# Reading an antibody interface through its side chains

The target is a response regulator receiver protein from Desulfonatronospira: MTTSQVLFISTEDHDEQVQNMLVDYGVQVTKISSMQELKEPETKGEYSIVFLDLDLPCVSNNSIYWLRKMTGQAWIIGLSSKRYHPELKESMRSDIFAVLGKPAHSRELQYCLHSLFDLQDG

The starting binder is an antibody Fv: VH: EVQLVESGGGLMRPGGSLKLSCAASGFTFSDYDMSWVRQTPEKRLEWVAYISDDGEDIYYADTEKGRFTISRDNAKNTLYLQLSSLKIEDTAMYYCVRILEAVRLLEYWGQGTSVTVSS VL: DIKMTQSPSSMYASLGERVTFTCKASQDISGHVSWFQQRPGKSPKTLIYRARFKHDGVPSRFSGSGSGQDYSLTISSLEYEDMGVYFCLQTYDEPYTFGGGTKLELK

Predicted structure:
Amino acid sequence: MTTSQVLFISTEDHDEQVQNMLVDYGVQVTKISSMQELKEPETKGEYSIVFLDLDLPCVSNNSIYWLRKMTGQAWIIGLSSKRYHPELKESMRSDIFAVLGKPAHSRELQYCLHSLFDLQDG
Amino acid sequence: EVQLVESGGGLMRPGGSLKLSCAASGFTFSDYDMSWVRQTPEKRLEWVAYISDDGEDIYYADTEKGRFTISRDNAKNTLYLQLSSLKIEDTAMYYCVRILEAVRLLEYWGQGTSVTVSS
Amino acid sequence: DIKMTQSPSSMYASLGERVTFTCKASQDISGHVSWFQQRPGKSPKTLIYRARFKHDGVPSRFSGSGSGQDYSLTISSLEYEDMGVYFCLQTYDEPYTFGGGTKLELK
Repeated sequence: MTTSQVLFISTEDHDEQVQNMLVDYGVQVTKISSMQELKEPETKGEYSIVFLDLDLPCVSNNSIYWLRKMTGQAWIIGLSSKRYHPELKESMRSDIFAVLGKPAHSRELQYCLHSLFDLQDG
Repeated sequence: EVQLVESGGGLMRPGGSLKLSCAASGFTFSDYDMSWVRQTPEKRLEWVAYISDDGEDIYYADTEKGRFTISRDNAKNTLYLQLSSLKIEDTAMYYCVRILEAVRLLEYWGQGTSVTVSS
Repeated sequence: DIKMTQSPSSMYASLGERVTFTCKASQDISGHVSWFQQRPGKSPKTLIYRARFKHDGVPSRFSGSGSGQDYSLTISSLEYEDMGVYFCLQTYDEPYTFGGGTKLELK
């Protein structure tokens, strides 16, 4: 069984809830503060899931497209303080699997994780 | 156990008004977006209205503009749909639906309440 | 509005058969499709969302696929409890719209 690689891109500590829930899945978790850190050899690679803080200033349709390419087409779960992201319309339709609030609603987070890890098993 | 129980349907004449209710239990109602979906006698499903968990964001299908009002009372765990200026084509089974907004999922459907509009 | 077309309106199949339902969108909807089952006299139940993800508790014999405008729901081996009407729904753009449904009947 291959250990799944999960990436967090966030400058905030609100991700503890998500990391605690990930313990049950036996995954490796890497946290970085910006997408630019993916250029570093120790963080570069393939990831199954990326949790992306959509409130980060560097977030755009282009940077999200690049992020998917750099991570081996990881499933992107957005974390956001906002309900609407009209500037990210292309990404919402093509590259982002789901958007969760801050803090994430536990049922929605659990649902996303079950769906994505169940897909890997099947 | 999640339960959604609709009520308030009935037989109405064209031009009448009716208020549907959906009693929610088994979950924290105020955490979830909700929707109404209806099924016509021909068995077609139609999205009717949507309301966010805090009630601040509301959407209606085009055919219901100005005639229907969705609302919620989070203290009473109840979703509402006010139907006004009823038409024969509003005849349908009306379903209350719990939404997982993060993935746009129609997660749980209630049992439905029947509205019949006839002269 | 985005139109969702399901055909045929009815299908007949035998127990144990592989059954495939199709749904065609009037434009590219990037996998924003859900599938629902409605057994006779019951409310709809969600099977699949985002084209290929199973809702909690859905049997493994159900799977979803497709891209662009063309989407499918497959039952790998038909069971008696699978009889009913199957609907697709697009959640790409408001208003969200359903297909007309395909009724599955036992041969």

The binding site combines an aromatic surface (W75, F97, Y111), a strand around V99, a loop bearing R83 and Y84, and the charged helical residues R93, R107 and E108.

Target residues have no prefix, while H: and L: mark the binder's heavy and light chains, each numbered sequentially. All structures and binding effects here are computed, not measured, and may be mistaken. Each variant is built on and compared with the working design, the best one up to that point.

## L:R52Q

Q: L:R52, in CDR-L2, rests against W75. Does glutamine hold the target more tightly?

A: Seemingly not; the predicted grip stays similar. Glutamine only grazes W75 and L119, suggesting that the arginine contact adds little. The starting design stays.

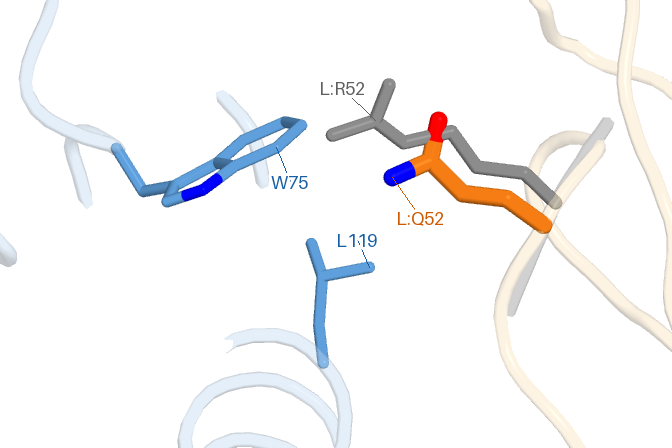
L:R52Q beside W75 and L119, with the old side chain gray, the new one orange and target residues blue. Only one of the repeated predictions is pictured each time, with dashes for its possible hydrogen bonds; only those that persist from model to model count as bonds in the text.

## H:D31Q + H:L100Y + H:L105Q

Q: H:D31 in CDR-H1 hydrogen-bonds to H105, and both CDR-H3 leucines lean on Y111. Can I make these replacements without risking binding?

A: No, predicted binding drops sharply, and the variant is discarded. Its placement on the target is too uncertain to interpret. Disturbing the nonpolar cover over Y111 is one possible cause.

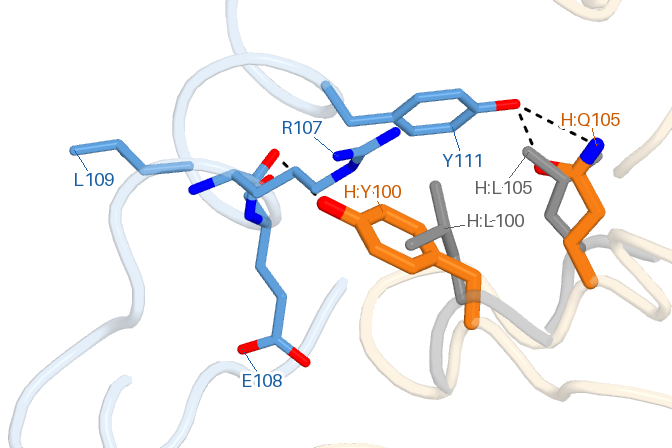
H:L100Y and H:L105Q with R107, E108, L109 and Y111.

## H:E101F + L:D56M

Q: H:E101 in CDR-H3 bonds to E108 through its backbone, despite their like charges. L:D56 in CDR-L2 forms a salt bridge with R107 and touches Y111. Does this pair weaken binding?

A: No, predicted binding is stronger, and this becomes the working design. Phenylalanine keeps the backbone bond and lies against R83 and Y84, while methionine meets Y111 and H114. Less repulsion and more nonpolar contact plausibly outweigh the salt bridges lost at L:D56 and H:D57.

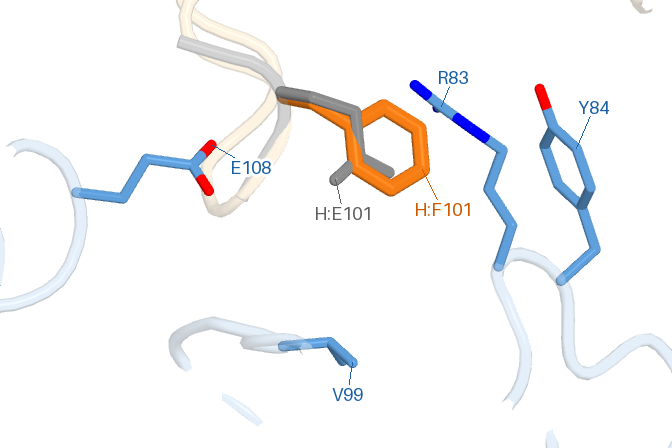
H:E101F with R83, Y84, V99 and E108.

## H:Y59L + L:K54Y + L:Y92W

Q: H:Y59 skims Y84, L:K54 skims Y111, and L:Y92 in CDR-L3 touches and hydrogen-bonds to R93. Is this variant predicted to improve on the working design?

A: No, it is roughly equal and is left behind. The first two positions remain peripheral, and tryptophan touches R93 without the bond. Gains and losses elsewhere may cancel.

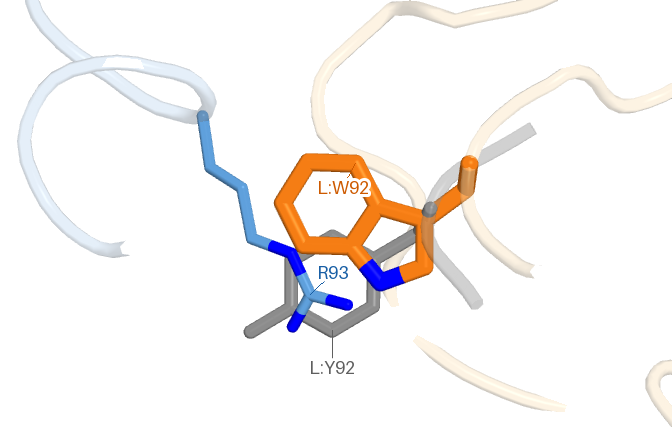
L:Y92W beside R93.

## H:Y32I + H:F101M

Q: H:Y32 in CDR-H1 brushes R107, and H:F101 lies against R83 and Y84. What is the expected effect of replacing both?

A: Binding is expected to diminish, so both stay. Isoleucine finds no lasting contact, and methionine keeps the backbone bond to E108 but loses R83 and Y84. A flat ring may suit those neighbors better, though either replacement could be responsible.

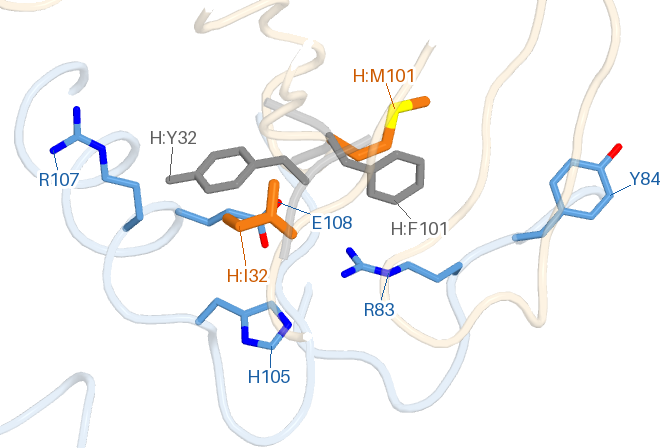
H:F101M and H:Y32I with R83, Y84, H105, R107 and E108.

## H:D53N + H:D57Y

Q: In CDR-H2, H:D53 forms a salt bridge with R83 and H:D57 touches Y84. What is the predicted effect on binding?

A: None. Asparagine hydrogen-bonds to R83 and tyrosine still meets Y84, so these two charges seem dispensable. The working design stands.

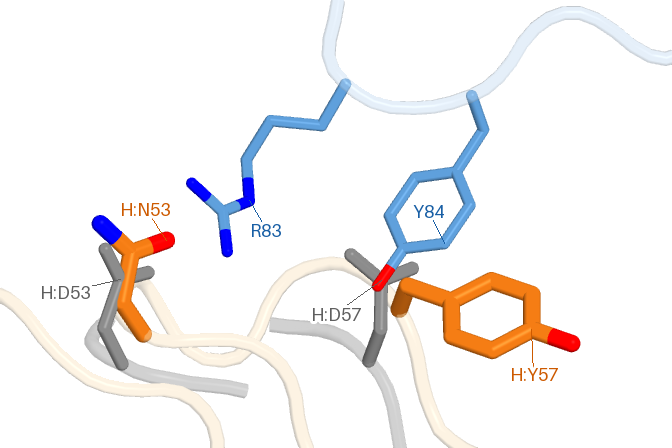
H:D53N and H:D57Y beside R83 and Y84.

## H:D33Y + L:R50N + L:F53W

Q: H:D33 in CDR-H1 pairs with R83. In CDR-L2, L:R50 bonds to the F97 backbone and L:F53 nestles among W75, F97, L116 and L119. Does this variant hold on more tightly?

A: Seemingly not; its predicted grip is far looser, and it is dropped. Tyrosine touches R83 without a salt bridge, and the short asparagine loses the backbone bond. Tryptophan keeps the nonpolar contacts, so the polar losses are the likelier cause.

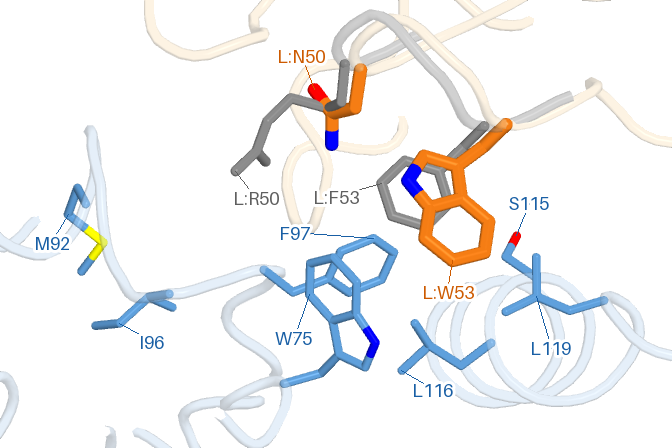
L:F53W and L:R50N with target residues including W75, F97, L116 and L119.

## H:D31Y + L:S30Q + L:D93H

Q: H:D31 bonds to H105, L:S30 grazes R93, and L:D93 in CDR-L3 forms a salt bridge with R93. Can I replace them without losing binding?

A: Yes, predicted binding holds steady, though nothing carries forward. Tyrosine still touches H105, while glutamine and histidine only skim R93. A new backbone bond from L:Y92 to R93 may offset the lost bridge.

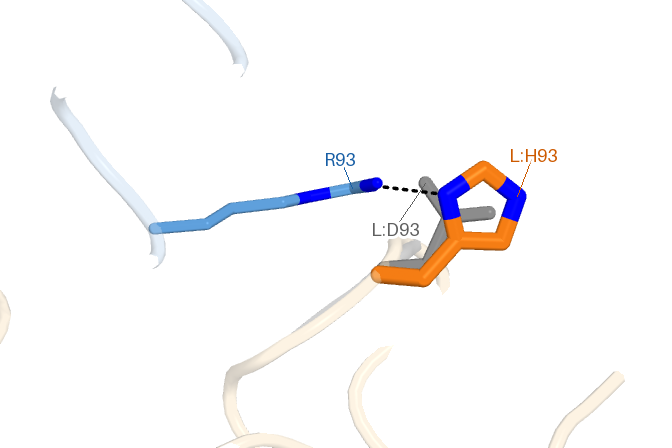
L:D93H beside R93.

## L:Y49H

Q: Framework residue L:Y49 touches F97 and Y111 and hydrogen-bonds to S115. Does histidine make a weaker binder?

A: No, a stronger one is predicted, and it joins the working design. Histidine keeps those contacts and adds a hydrogen bond to Y111. A smaller ring with two polar nitrogens seems well suited to this partly polar spot.

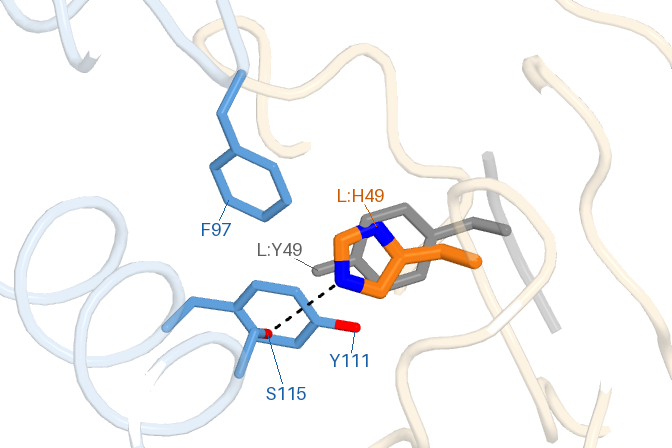
L:Y49H with F97, Y111 and S115.

## H:D57H

Q: H:D57 now pairs with R83 again and touches Y84. Is histidine predicted to be an improvement?

A: No, it is roughly equal, so aspartate stays. The ring rests against both residues without a salt bridge. As with tyrosine earlier, contact seems to be enough here.

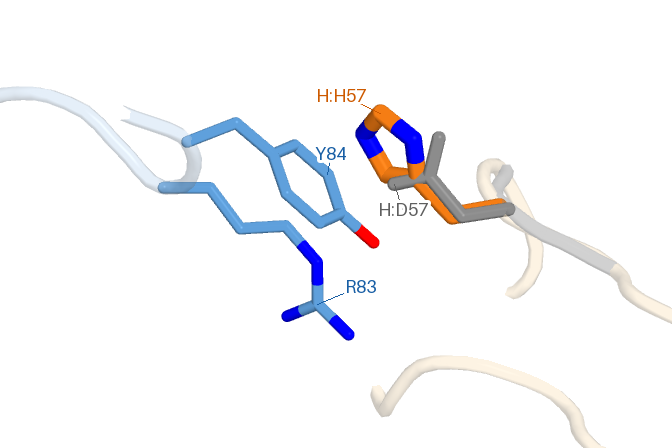
H:D57H beside R83 and Y84.

## H:R98E + H:A102F + H:L105F

Q: In CDR-H3, H:R98 sits near the like-charged R107, H:A102 makes backbone bonds to V99 and E108, and H:L105 touches Y111. What effect is expected?

A: Much weaker binding is expected, and the variant is set aside. Glutamate gains a salt bridge with R107 and H:F105 still meets Y111, but H:F102 loses both backbone bonds and H:F101 loses its own. Bulk probably pushes the loop out of position.

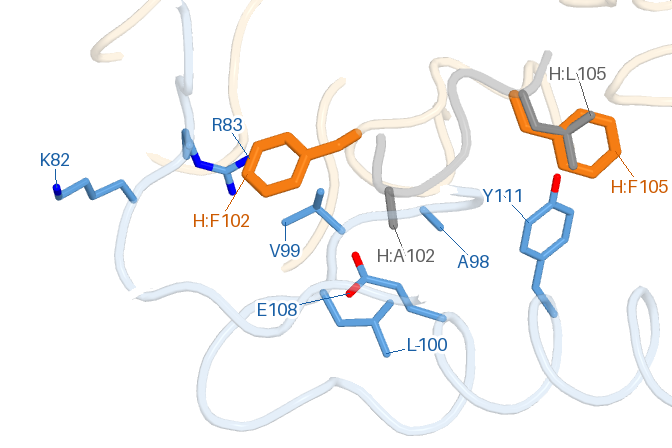
H:A102F and H:L105F with target residues including V99, E108 and Y111.

## H:R104K + L:H55Y + L:Y92E

Q: H:R104 has no stable target contact, L:H55 in CDR-L2 touches and bonds to Y111, and L:Y92 leans on R93. What is the predicted consequence?

A: Improvement. All three enter the working design. Tyrosine stays against Y111 and reaches R107 with a hydrogen bond, glutamate forms a salt bridge with R93 as L:D93 loses its own, and lysine stays uninvolved. The light-chain replacements offer the likelier explanation, but neither is tested alone.

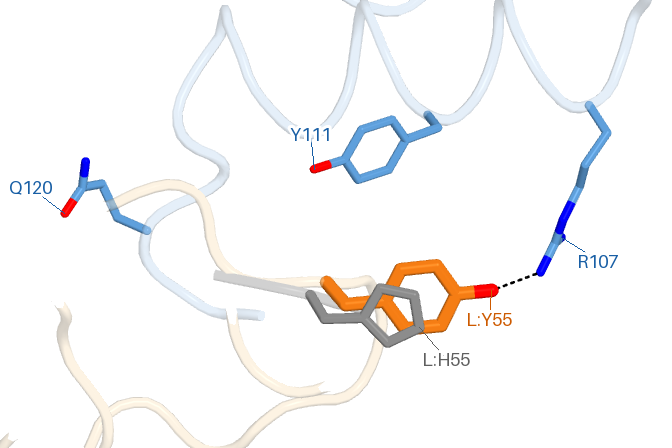
L:H55Y with R107, Y111 and Q120.

## H:D33G + L:H32G

Q: H:D33 pairs with R83, and L:H32 in CDR-L1 touches R93 and bonds to its backbone. Do glycines tighten the hold?

A: Seemingly not; the predicted grip loosens, so neither is kept. Both positions lose their target contacts. H:D54 picks up a salt bridge with R83, apparently too little to compensate.

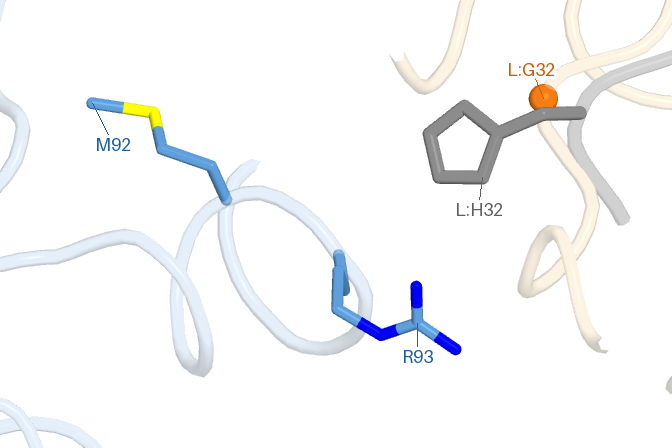
L:H32G near M92 and R93.

## H:V103M

Q: H:V103 in CDR-H3 fits against F97, A98 and Y111. Can I use methionine without losing binding?

A: No, predicted binding drops, and valine stays. Methionine makes no lasting contact, while H:L100 loses Y111 and H:F101 loses R83. The longer side chain probably fits poorly and shifts the loop.

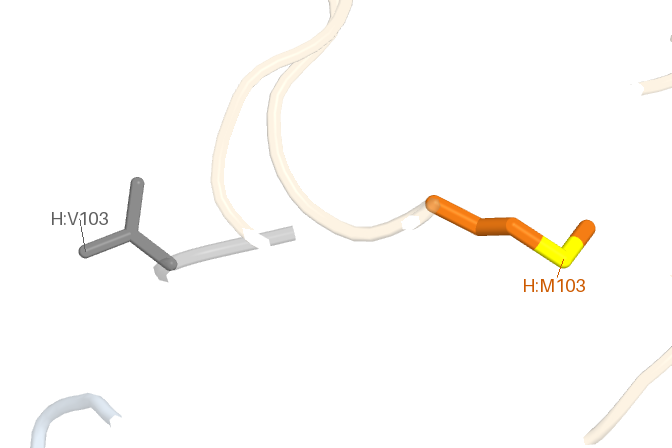
H:V103M, with the old binder laid onto the new pose and no target residue close enough to draw.

## H:Y50W + H:L105G

Q: H:Y50 in CDR-H2 brushes R83, and H:L105 rests on Y111. Does this pair make a weaker binder?

A: Yes, weaker by prediction, so it is dropped. Neither new residue engages the target, and H:V103 loses F97. Removing leucine's support beside Y111 is a plausible cause, though tryptophan may contribute.

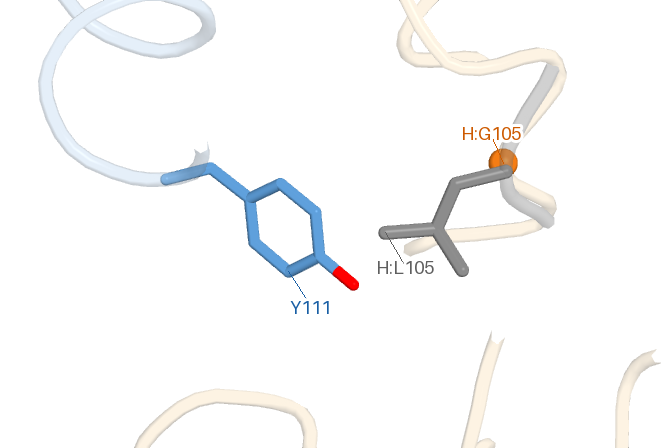
H:L105G near Y111.

## H:A102V + L:H32Y

Q: H:A102 touches target L100 and makes backbone bonds to V99 and E108, while L:H32 bonds to the R93 backbone. Is this variant predicted to be an improvement?

A: No, it is a large step backward and is not kept. Valine touches L100 and E108 but loses both bonds, and tyrosine bonds to the M92 backbone instead of R93. The echo of H:A102F suggests little room at H:102, although both variants carry other replacements.

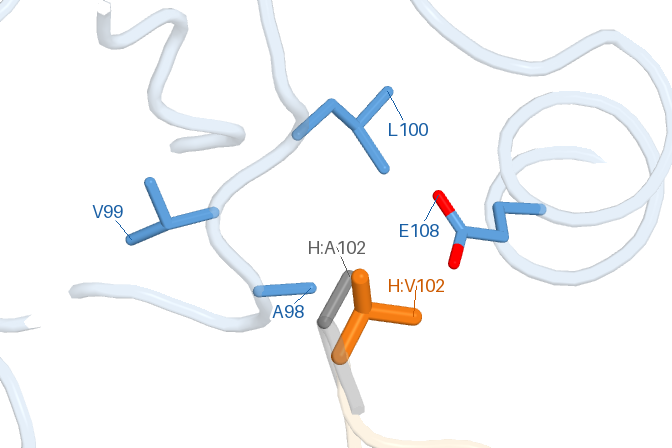
H:A102V with A98, V99, L100 and E108.

## What this target wants

The best design combines H:E101F + H:R104K + L:Y49H + L:H55Y + L:D56M + L:Y92E. Its modelled interface is confident, and it is predicted to bind far better than the start.

Its sequence is: VH: EVQLVESGGGLMRPGGSLKLSCAASGFTFSDYDMSWVRQTPEKRLEWVAYISDDGEDIYYADTEKGRFTISRDNAKNTLYLQLSSLKIEDTAMYYCVRILFAVKLLEYWGQGTSVTVSS VL: DIKMTQSPSSMYASLGERVTFTCKASQDISGHVSWFQQRPGKSPKTLIHRARFKYMGVPSRFSGSGSGQDYSLTISSLEYEDMGVYFCLQTEDEPYTFGGGTKLELK

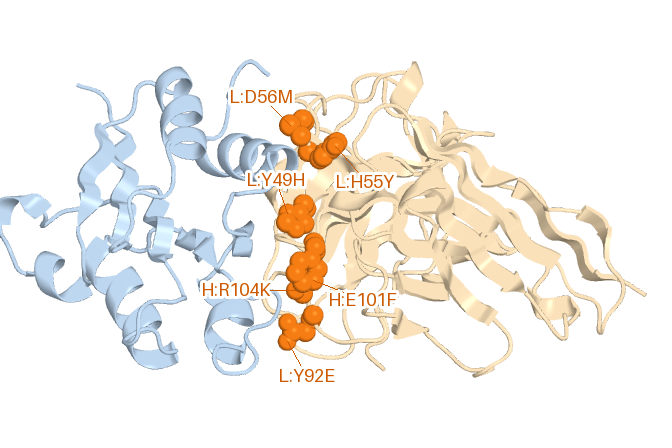
The whole final complex, with the target pale blue, the binder pale orange and the replaced side chains as orange spheres.

The predictions favor a closely fitted CDR-H3: an aromatic H:101 against R83 and Y84, a small alanine at H:102 whose backbone can reach V99 and E108, and a compact valine at H:103. Around Y111, they favor leucines at H:100 and H:105, hydrogen-bonding rings at L:49 and L:55, and methionine at L:56. L:F53 covers the nonpolar patch by W75 and F97.

Acidic residues at H:33 and L:92 complement R83 and R93, while L:H32 and L:R50 bond to the target's backbone. Several of these preferences rest on combined replacements and are therefore tentative. H:53, H:57 and L:52 appear more forgiving.

The predictions argue against enlarging H:102 or H:103, cutting contact residues down to glycine, and giving up the backbone bonds of CDR-H3, even in a variant that gains a salt bridge.